# Designing a minibinder against an Enterococcus YokE-like PH domain-containing protein

Target, the YokE-like PH domain-containing protein: MNDFKQVFSQSQQFLILQAYIDSQLSSDELMNFTLLETVDEIPVVFYSAGVMIIDPAIDLDQFTHVFFPITKLELQQNETNLTLILFDRKLQFQFSEVEETKQVAEDLIYLYSNRE

Starting binder: SPEADAGVQTLAELLIYMGGGRETPLGMRRSMELAAVLLRMFPSEEALVERVRRELERRVSPERAEAAMRAFRRVLRRLR

Predicted structure:
């Protein structure tokens, strides 16, 4: 994690993460996902199958991730903070504005709304 | 830059899907985010558009590339 953030600019980090996600998700999944960063600067991908927590590296072929299925979205908003309860851990995401935070929450609800 | 090249390839794939009738709110948002970042790495919007067009033409037929370019123009309009 620290080496990745030290070596690459924020723009480069975003693009490299997008390339990794492109290599991991199916074509249909790639049309409906979002990438967020926790308050601890951990990249997290929300997509139709669940949640992928990414551990980046300097080399793309050394990236790893942990996957968690989503059976029920447990999401709490407090002003500009979103908290996701994922099994036995909490992921926290911080935003600049309340309206942005609300839009992200709605996007996540939309993503998982037709889970049967 | 290798990162910009990878980003263009990812954007091209998204645009091909959206130009083929698979536009979704999250796909549009992702395309906008990619385009916004890439615009900061190219000398001009025109330079990015030309680079994306070449990538599309490498990947698909001229008709499909044109449809993907129409999707890209929608992405750029939303960014403004």
């Amino acid at each position: 994690m620290n080496d990745f953030k030290q070596v690459f600019s924020q723009s480069q980090q975003f693009l490299i993460l997008q390339a990794y996600i492109d290599s991991q998700l199916s074509s249909d999944e790639l049309m409906n996902f979002t990438l967020l960063e926790t308050v601890d600067e951990i990249p997290v991908v929300f997509y139709s199958a669940g949640v992928m927590i990414i551990d980046p590296a300097i080399d793309l072929d050394q990236f790893t991730h942990v996957f968690f299925p989503i059976t029920k979205l447990e999401l709490q908003q407090n002003e500009t903070n979103l908290t996701l309860i994922l099994f036995d851990r909490k992921l926290q995401f911080q935003f600049s504005e309340v309206e942005e935070t609300k839009q992200v929450a709605e996007d996540l609800i939309y993503l998982y709304s037709n889970r049967e | 830059s290798p990162e910009a090249d990878a980003g263009v390839q990812t954007l091209a794939e998204l645009l091909i899907y959206m130009g083929g009738g698979r536009e979704t709110p999250l796909g549009m948002r992702r395309s906008m985010e990619l385009a916004a970042v890439l615009l900061r790495m190219f000398p001009s919007e025109e330079a990015l558009v030309e680079r994306v067009r070449r990538e599309l033409e490498r990947r698909v037929s001229p008709e499909r590339a044109e449809a993907a370019m129409r999707a890209f123009r929608r992405v750029l309009r939303r960014l403004r």

None of these binders has been made or assayed, and every structure and binding effect described is a computed prediction.

## The two helices facing the target

What happens when the starting binder takes Glu33Ala and Leu34Val, both in helix 2?

Prediction: The variant is inferior by the score, so the starting design remains the incumbent. The changes remove a negative charge and shorten a hydrophobic side chain. Neither design can be placed reliably on the target, so contacts cannot explain the difference.

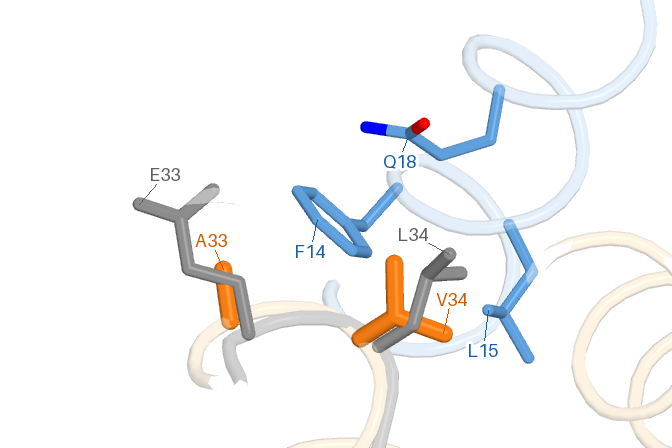
Glu33Ala and Leu34Val, with old side chains in gray, new ones in orange, and target Phe14, Leu15 and Gln18 in blue. Only one of the repeated predictions is pictured each time, with dashes for its possible hydrogen bonds; the text counts only contacts that most of the models share.

How does Leu14Met, in binder helix 1, compare with the starting design?

Prediction: It is expected to be a far stronger binder and becomes the incumbent. The binder now has a well-defined position, with its Met14 against target Met31 and Phe33. Methionine is unbranched and more flexible than leucine, which may let it settle between these hydrophobic side chains.

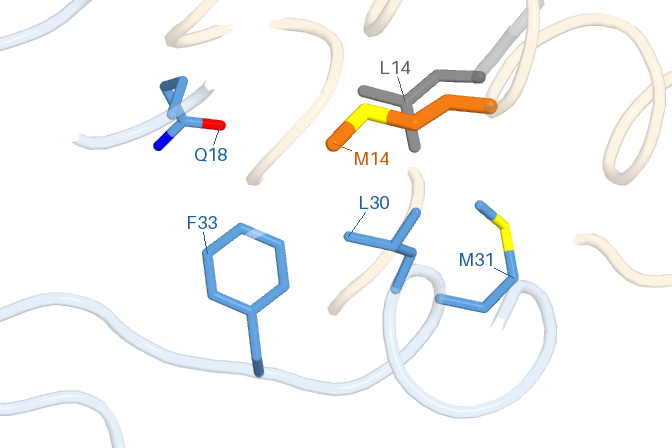
Leu14Met with target Gln18, Leu30, Met31 and Phe33.

With Met14 carried forward, what is the effect of Leu26Phe, near the start of binder helix 2?

Prediction: The calculation strongly disfavors it. Binder Leu26 nestles among target Asn32, Asp107, Tyr110 and Leu111, whereas phenylalanine meets only Asn32 and Phe33. Binder Met14 also leaves target Phe33, and binder Thr24 and Arg30 lose their hydrogen bonds to target Asn32 and Thr34, respectively. The ring probably fits the site poorly and disturbs its surroundings.

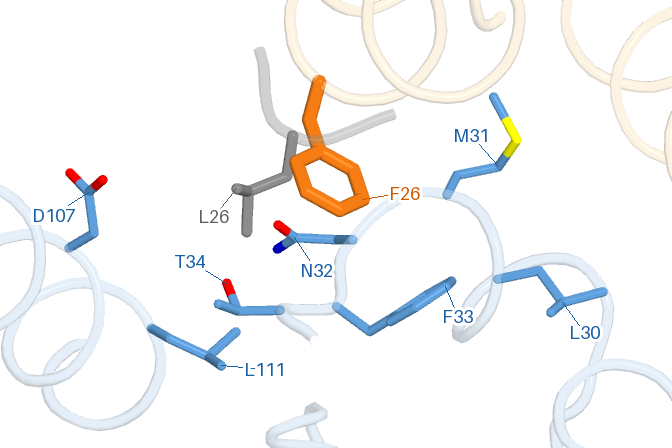
Leu26Phe with target Asn32, Phe33, Asp107 and Leu111.

How does an aromatic ring fare in binder helix 1, as Met14Phe?

Prediction: This variant is far inferior by the score, and Met14 stays. The binder docks differently, with the new ring against target Ser11, Phe14 and Leu15 instead of Met31 and Phe33. Since leucine also does poorly here, shape seems to matter as well as hydrophobicity.

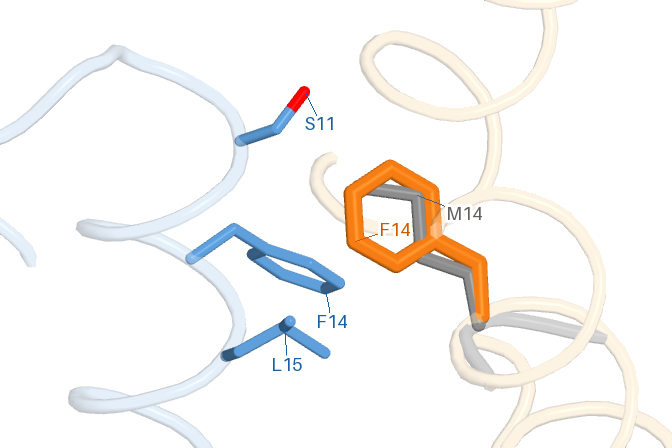
Met14Phe with target Ser11, Phe14 and Leu15, the old binder overlaid on the new pose.

What follows from Arg29Asn and Arg30Tyr together in binder helix 2?

Prediction: The predicted effect is strongly negative. In the incumbent, Arg29 forms a salt bridge with target Asp107, while Arg30 lies against target Phe33 and hydrogen-bonds to its backbone and to target Thr34. The variant has no dependable placement. Losing these long, charged hydrogen-bond donors is a plausible cause, though the two changes cannot be separated.

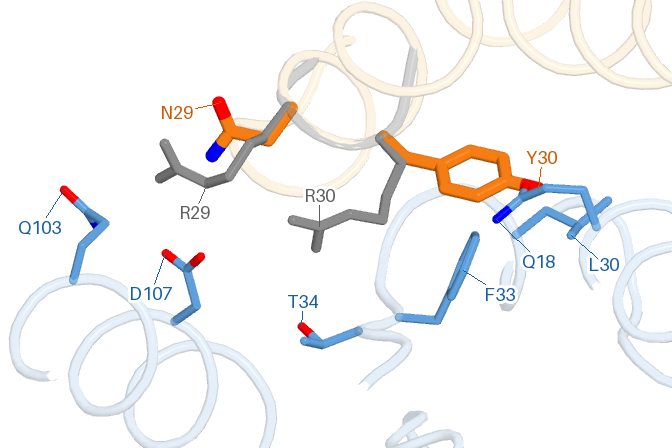
Arg29Asn and Arg30Tyr overlaid on the earlier pose, with target Phe33, Thr34, Gln103 and Asp107.

## The polar positions of helix 1

Does Gln9Arg, which adds a positive charge to binder helix 1, make a difference?

Prediction: The calculation favors it, and Arg9 joins Met14 in the incumbent. Neither glutamine nor arginine keeps a lasting contact with the target from this position, so direct contacts do not account for the gain.

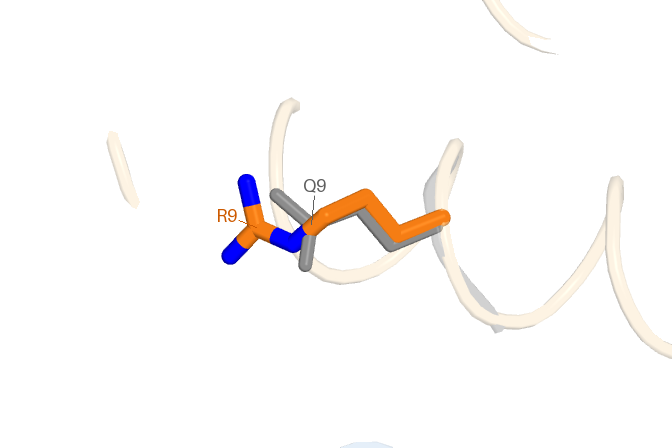
Gln9Arg, with no target residue near enough to draw.

What about a positive charge at the next binder position, Thr10Lys?

Prediction: A much weaker binder is expected, so the change is dropped. Binder Thr10 rests against target Asp22 and hydrogen-bonds to it, whereas the lysine variant finds no clear binding position. Lysine could in principle pair with aspartate, but it may be too long for a gap that suits threonine.

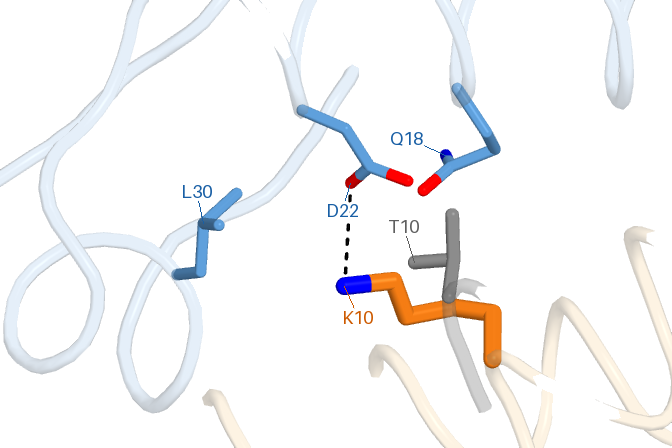
Thr10Lys with target Gln18, Asp22 and Leu30.

Farther along the same helix, how does Tyr17Arg fare?

Prediction: By the score it is far inferior to the incumbent. Binder Tyr17 touches target Ser27, Asp28 and Met31 and hydrogen-bonds to Asp28. Arginine stays against Ser27 and Met31 and hydrogen-bonds to Ser27, but forms no salt bridge with Asp28. Binder Thr10 also loses its hold on target Asp22, and binder Glu13 its hydrogen bond to target Ser27, suggesting that arginine unsettles this side of the helix.

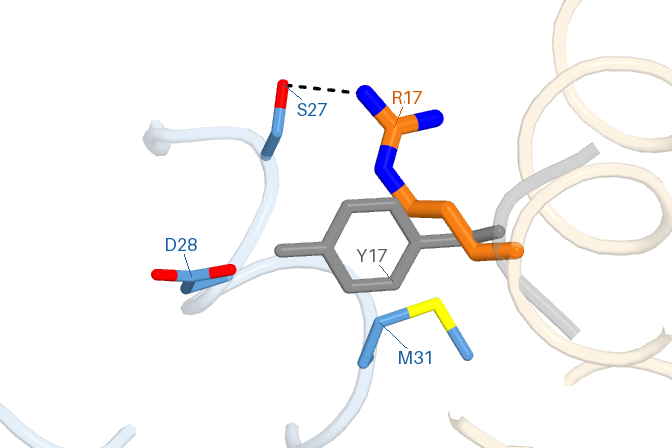
Tyr17Arg with target Ser27, Asp28 and Met31.

## The contact face of helix 2

What does Leu34Pro do in the middle of binder helix 2?

Prediction: It is heavily disfavored by the calculation. Binder Leu34 leans on target Phe14, and with proline the complex is no longer modelled with confidence. Proline lacks the backbone NH needed for helical hydrogen bonding, so it probably distorts the helix as well as removing a hydrophobic contact.

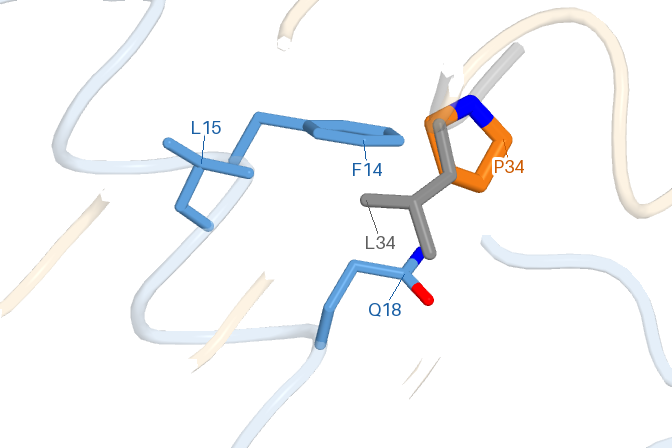
Leu34Pro overlaid on the earlier pose, with target Phe14, Leu15 and Gln18.

How does the binder respond to Leu26Tyr?

Prediction: The predicted effect is large and negative, and Leu26 is kept. Leucine's fit among target Asn32, Asp107, Tyr110 and Leu111 gives way to an uncertain placement of the whole binder. As with phenylalanine, the ring may be too bulky or too flat.

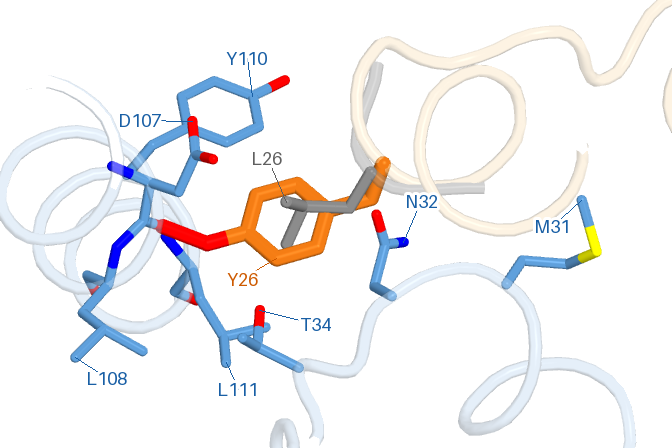
Leu26Tyr with target Asn32, Asp107, Tyr110 and Leu111.

What is the result of Arg30Pro, one turn along the binder helix?

Prediction: The variant is expected to be a far weaker binder. It docks in another arrangement, with proline against target Gln10 and Ser11, and arginine's hydrogen bonds to target Phe33 and Thr34 are gone. Both the missing donors and strain in the helix could contribute.

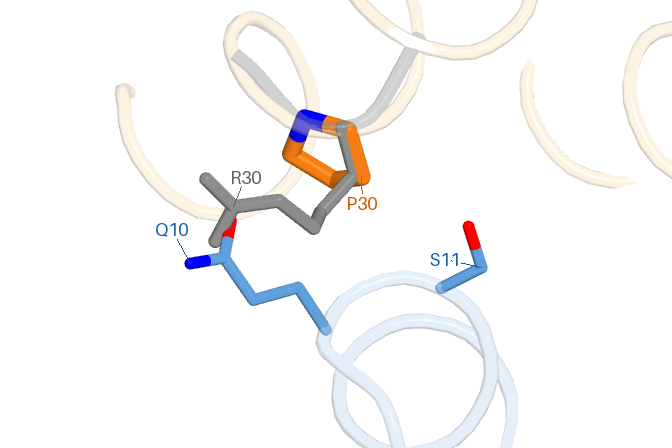
Arg30Pro with target Gln10 and Ser11, the old binder overlaid on the new pose.

## Across the helical bundle

How does the binder fare with Glu13His in helix 1 and Met41Thr in helix 2?

Prediction: The pair is far inferior by the score. In the incumbent, Glu13 hydrogen-bonds to target Ser27 and touches Leu30, though it sits near the like-charged Asp22. Binder Met41 covers target Leu15. Neither replacement holds a contact, and the binder shifts: its Thr10 loses the hydrogen bond to target Asp22, and its Tyr17 and Arg29 part from target Asp28 and Gln103, respectively. Either change, or both, could be responsible.

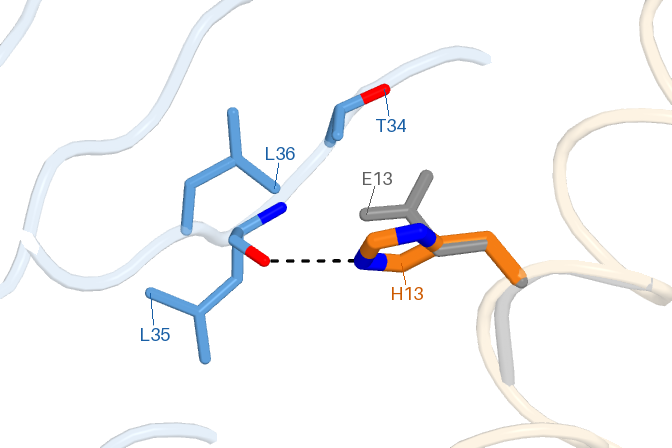
Glu13His with target Thr34, Leu35 and Leu36, the old binder overlaid on the new pose.

What if the binder takes two aromatic residues, Met14Trp and Arg29Tyr?

Prediction: The calculation strongly disfavors the combination. The incumbent's Met14 touches target Phe33, and its Arg29 lies along target Gln103 while pairing with Asp107. The variant cannot be docked reliably. Tryptophan may crowd the methionine site and tyrosine cannot supply the salt bridge, but neither effect is isolated.

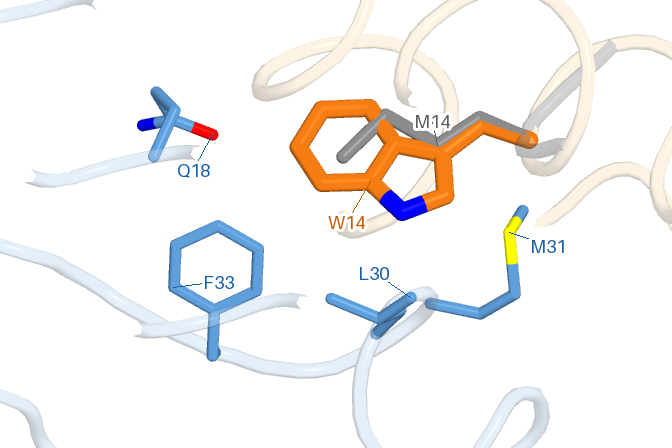
Met14Trp overlaid on the earlier pose, with target Gln18, Leu30, Met31 and Phe33.

What comes of Arg30Phe with Val37Ser, both in binder helix 2?

Prediction: A much weaker binder is expected, and the incumbent stands. No clear binding arrangement emerges. Phenylalanine cannot make arginine's side-chain hydrogen bonds to target Phe33 and Thr34, and serine offers little hydrophobic surface where valine meets target Ser11, Phe14 and Leu15. Either loss may matter.

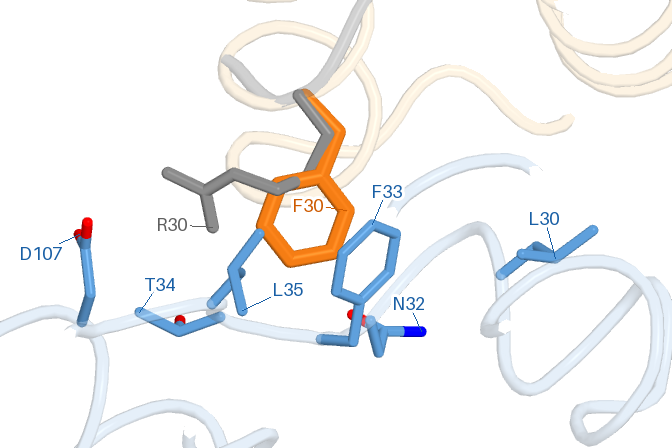
Arg30Phe overlaid on the earlier pose, with target Asn32, Phe33, Thr34 and Asp107.

What is the effect of Phe72Leu, in binder helix 4?

Prediction: The predicted effect is about neutral, and the incumbent keeps Phe72. Neither side chain stays in touch with the target, which is consistent with so little difference.

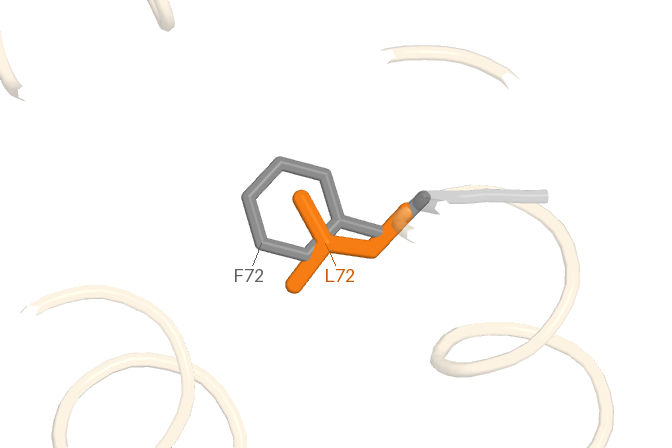
Phe72Leu, with no target residue close enough to show.

## Helix 1 beside target Leu15 to Met31

How do Glu13Asp and Tyr17Glu together affect the binder?

Prediction: The variant is superior by the score and becomes the incumbent. Binder Asp13 gives up glutamate's contacts with target Ser27 and Leu30 and lies against Asp22, so like charges remain close. Binder Glu17 still touches target Ser27 and Met31 but loses tyrosine's contact and hydrogen bond with Asp28.

These local contacts do not explain the gain. Elsewhere, binder Thr10 now reaches target Gln18 and binder Met14 reaches target Met31, although binder Thr24 leaves target Asn32. Helix 1 may therefore sit more snugly, but neither change can be credited alone.

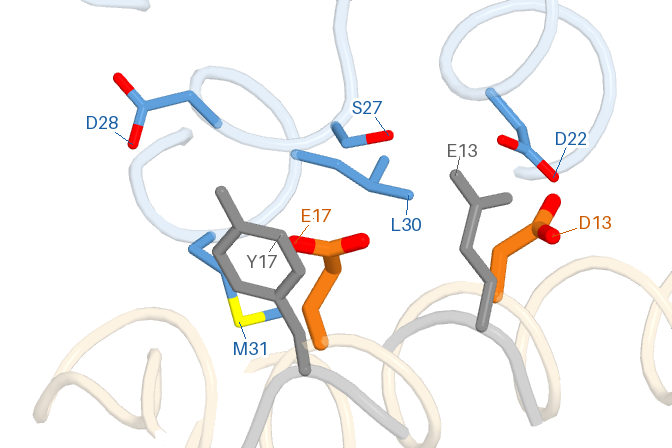
Glu13Asp and Tyr17Glu with target Asp22, Ser27, Asp28, Leu30 and Met31.

With both changes carried forward, what does Gly7Tyr do in binder helix 1?

Prediction: Its predicted effect is strongly negative, so glycine stays. Binder Gly7 just grazes target Leu15, and the tyrosine variant has no trustworthy docked position. The light contact probably marks a close approach of two helices, with no room for a ring.

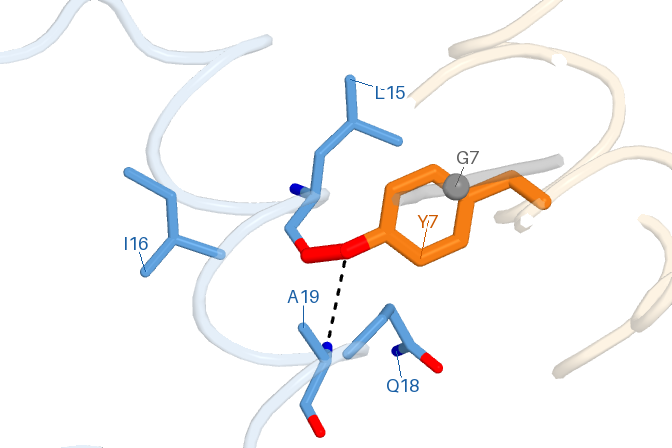
Gly7Tyr with target Leu15, Ile16, Gln18 and Ala19.

## The site around target Tyr110 and Leu111

How does Leu26Tyr fare now that the binder carries Asp13 and Glu17?

Prediction: It is again strongly disfavored by the calculation and is dropped. This time the binder docks, and tyrosine keeps leucine's contacts with target Asn32, Asp107 and Tyr110. It misses target Leu111, however, and binder Met14 loses target Met31. The ring seems unable to seat itself as leucine does.

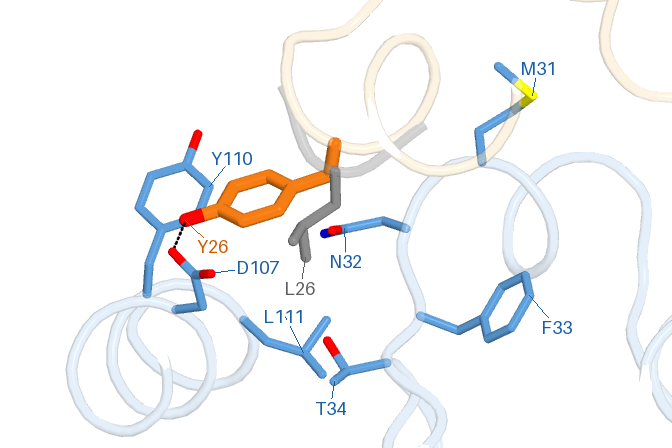
Leu26Tyr with target Met31, Asn32, Asp107, Tyr110 and Leu111.

## The interface as a whole

The best design carries Gln9Arg, Glu13Asp, Leu14Met and Tyr17Glu. It is far superior to the start by the score, and its interface is predicted with confidence.

Final binder: SPEADAGVRTLADMLIEMGGGRETPLGMRRSMELAAVLLRMFPSEEALVERVRRELERRVSPERAEAAMRAFRRVLRRLR

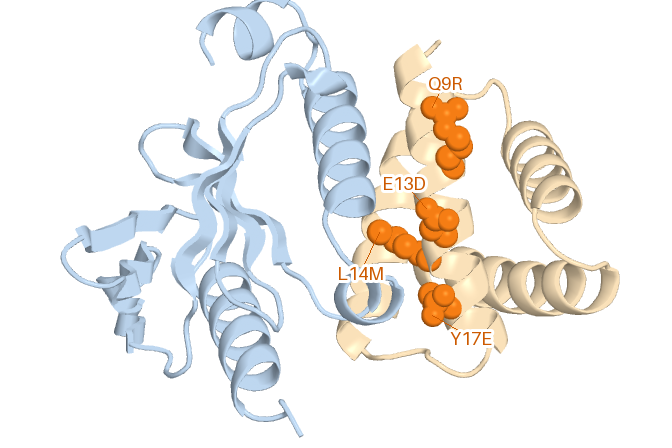
The final complex, with the target in pale blue, the binder in pale orange and side chains that differ from the start as orange spheres.

On binder helix 1, the predictions favor a flexible methionine at 14, against target Leu30, Met31 and Phe33, over leucine or phenylalanine. They also favor a short hydrogen-bonding threonine at 10 beside target Asp22, and glycine over a large ring at 7. Binder Asp13 and Glu17 are supported only as a pair, and Arg9 helps for reasons the contacts leave open.

On binder helix 2, they favor aliphatic Leu26 beside target Tyr110 and Leu111, positively charged Arg29 opposite target Asp107, and Arg30 as a hydrogen-bond donor to the target's Phe33 backbone and Thr34. Hydrophobic binder residues Leu34, Val37, Leu38 and Met41 cover the patch formed by target Phe14 and Leu15, although Leu38 is never varied, and Arg29, Val37 and Met41 change only alongside another residue.

The predictions argue against aromatic rings at binder positions 7, 14 and 26, proline within helix 2, and replacing the arginines at 29 and 30. They also disfavor lysine at 10 and arginine at 17, despite the target aspartates nearby: an opposite charge appears useful only where the side chain also fits.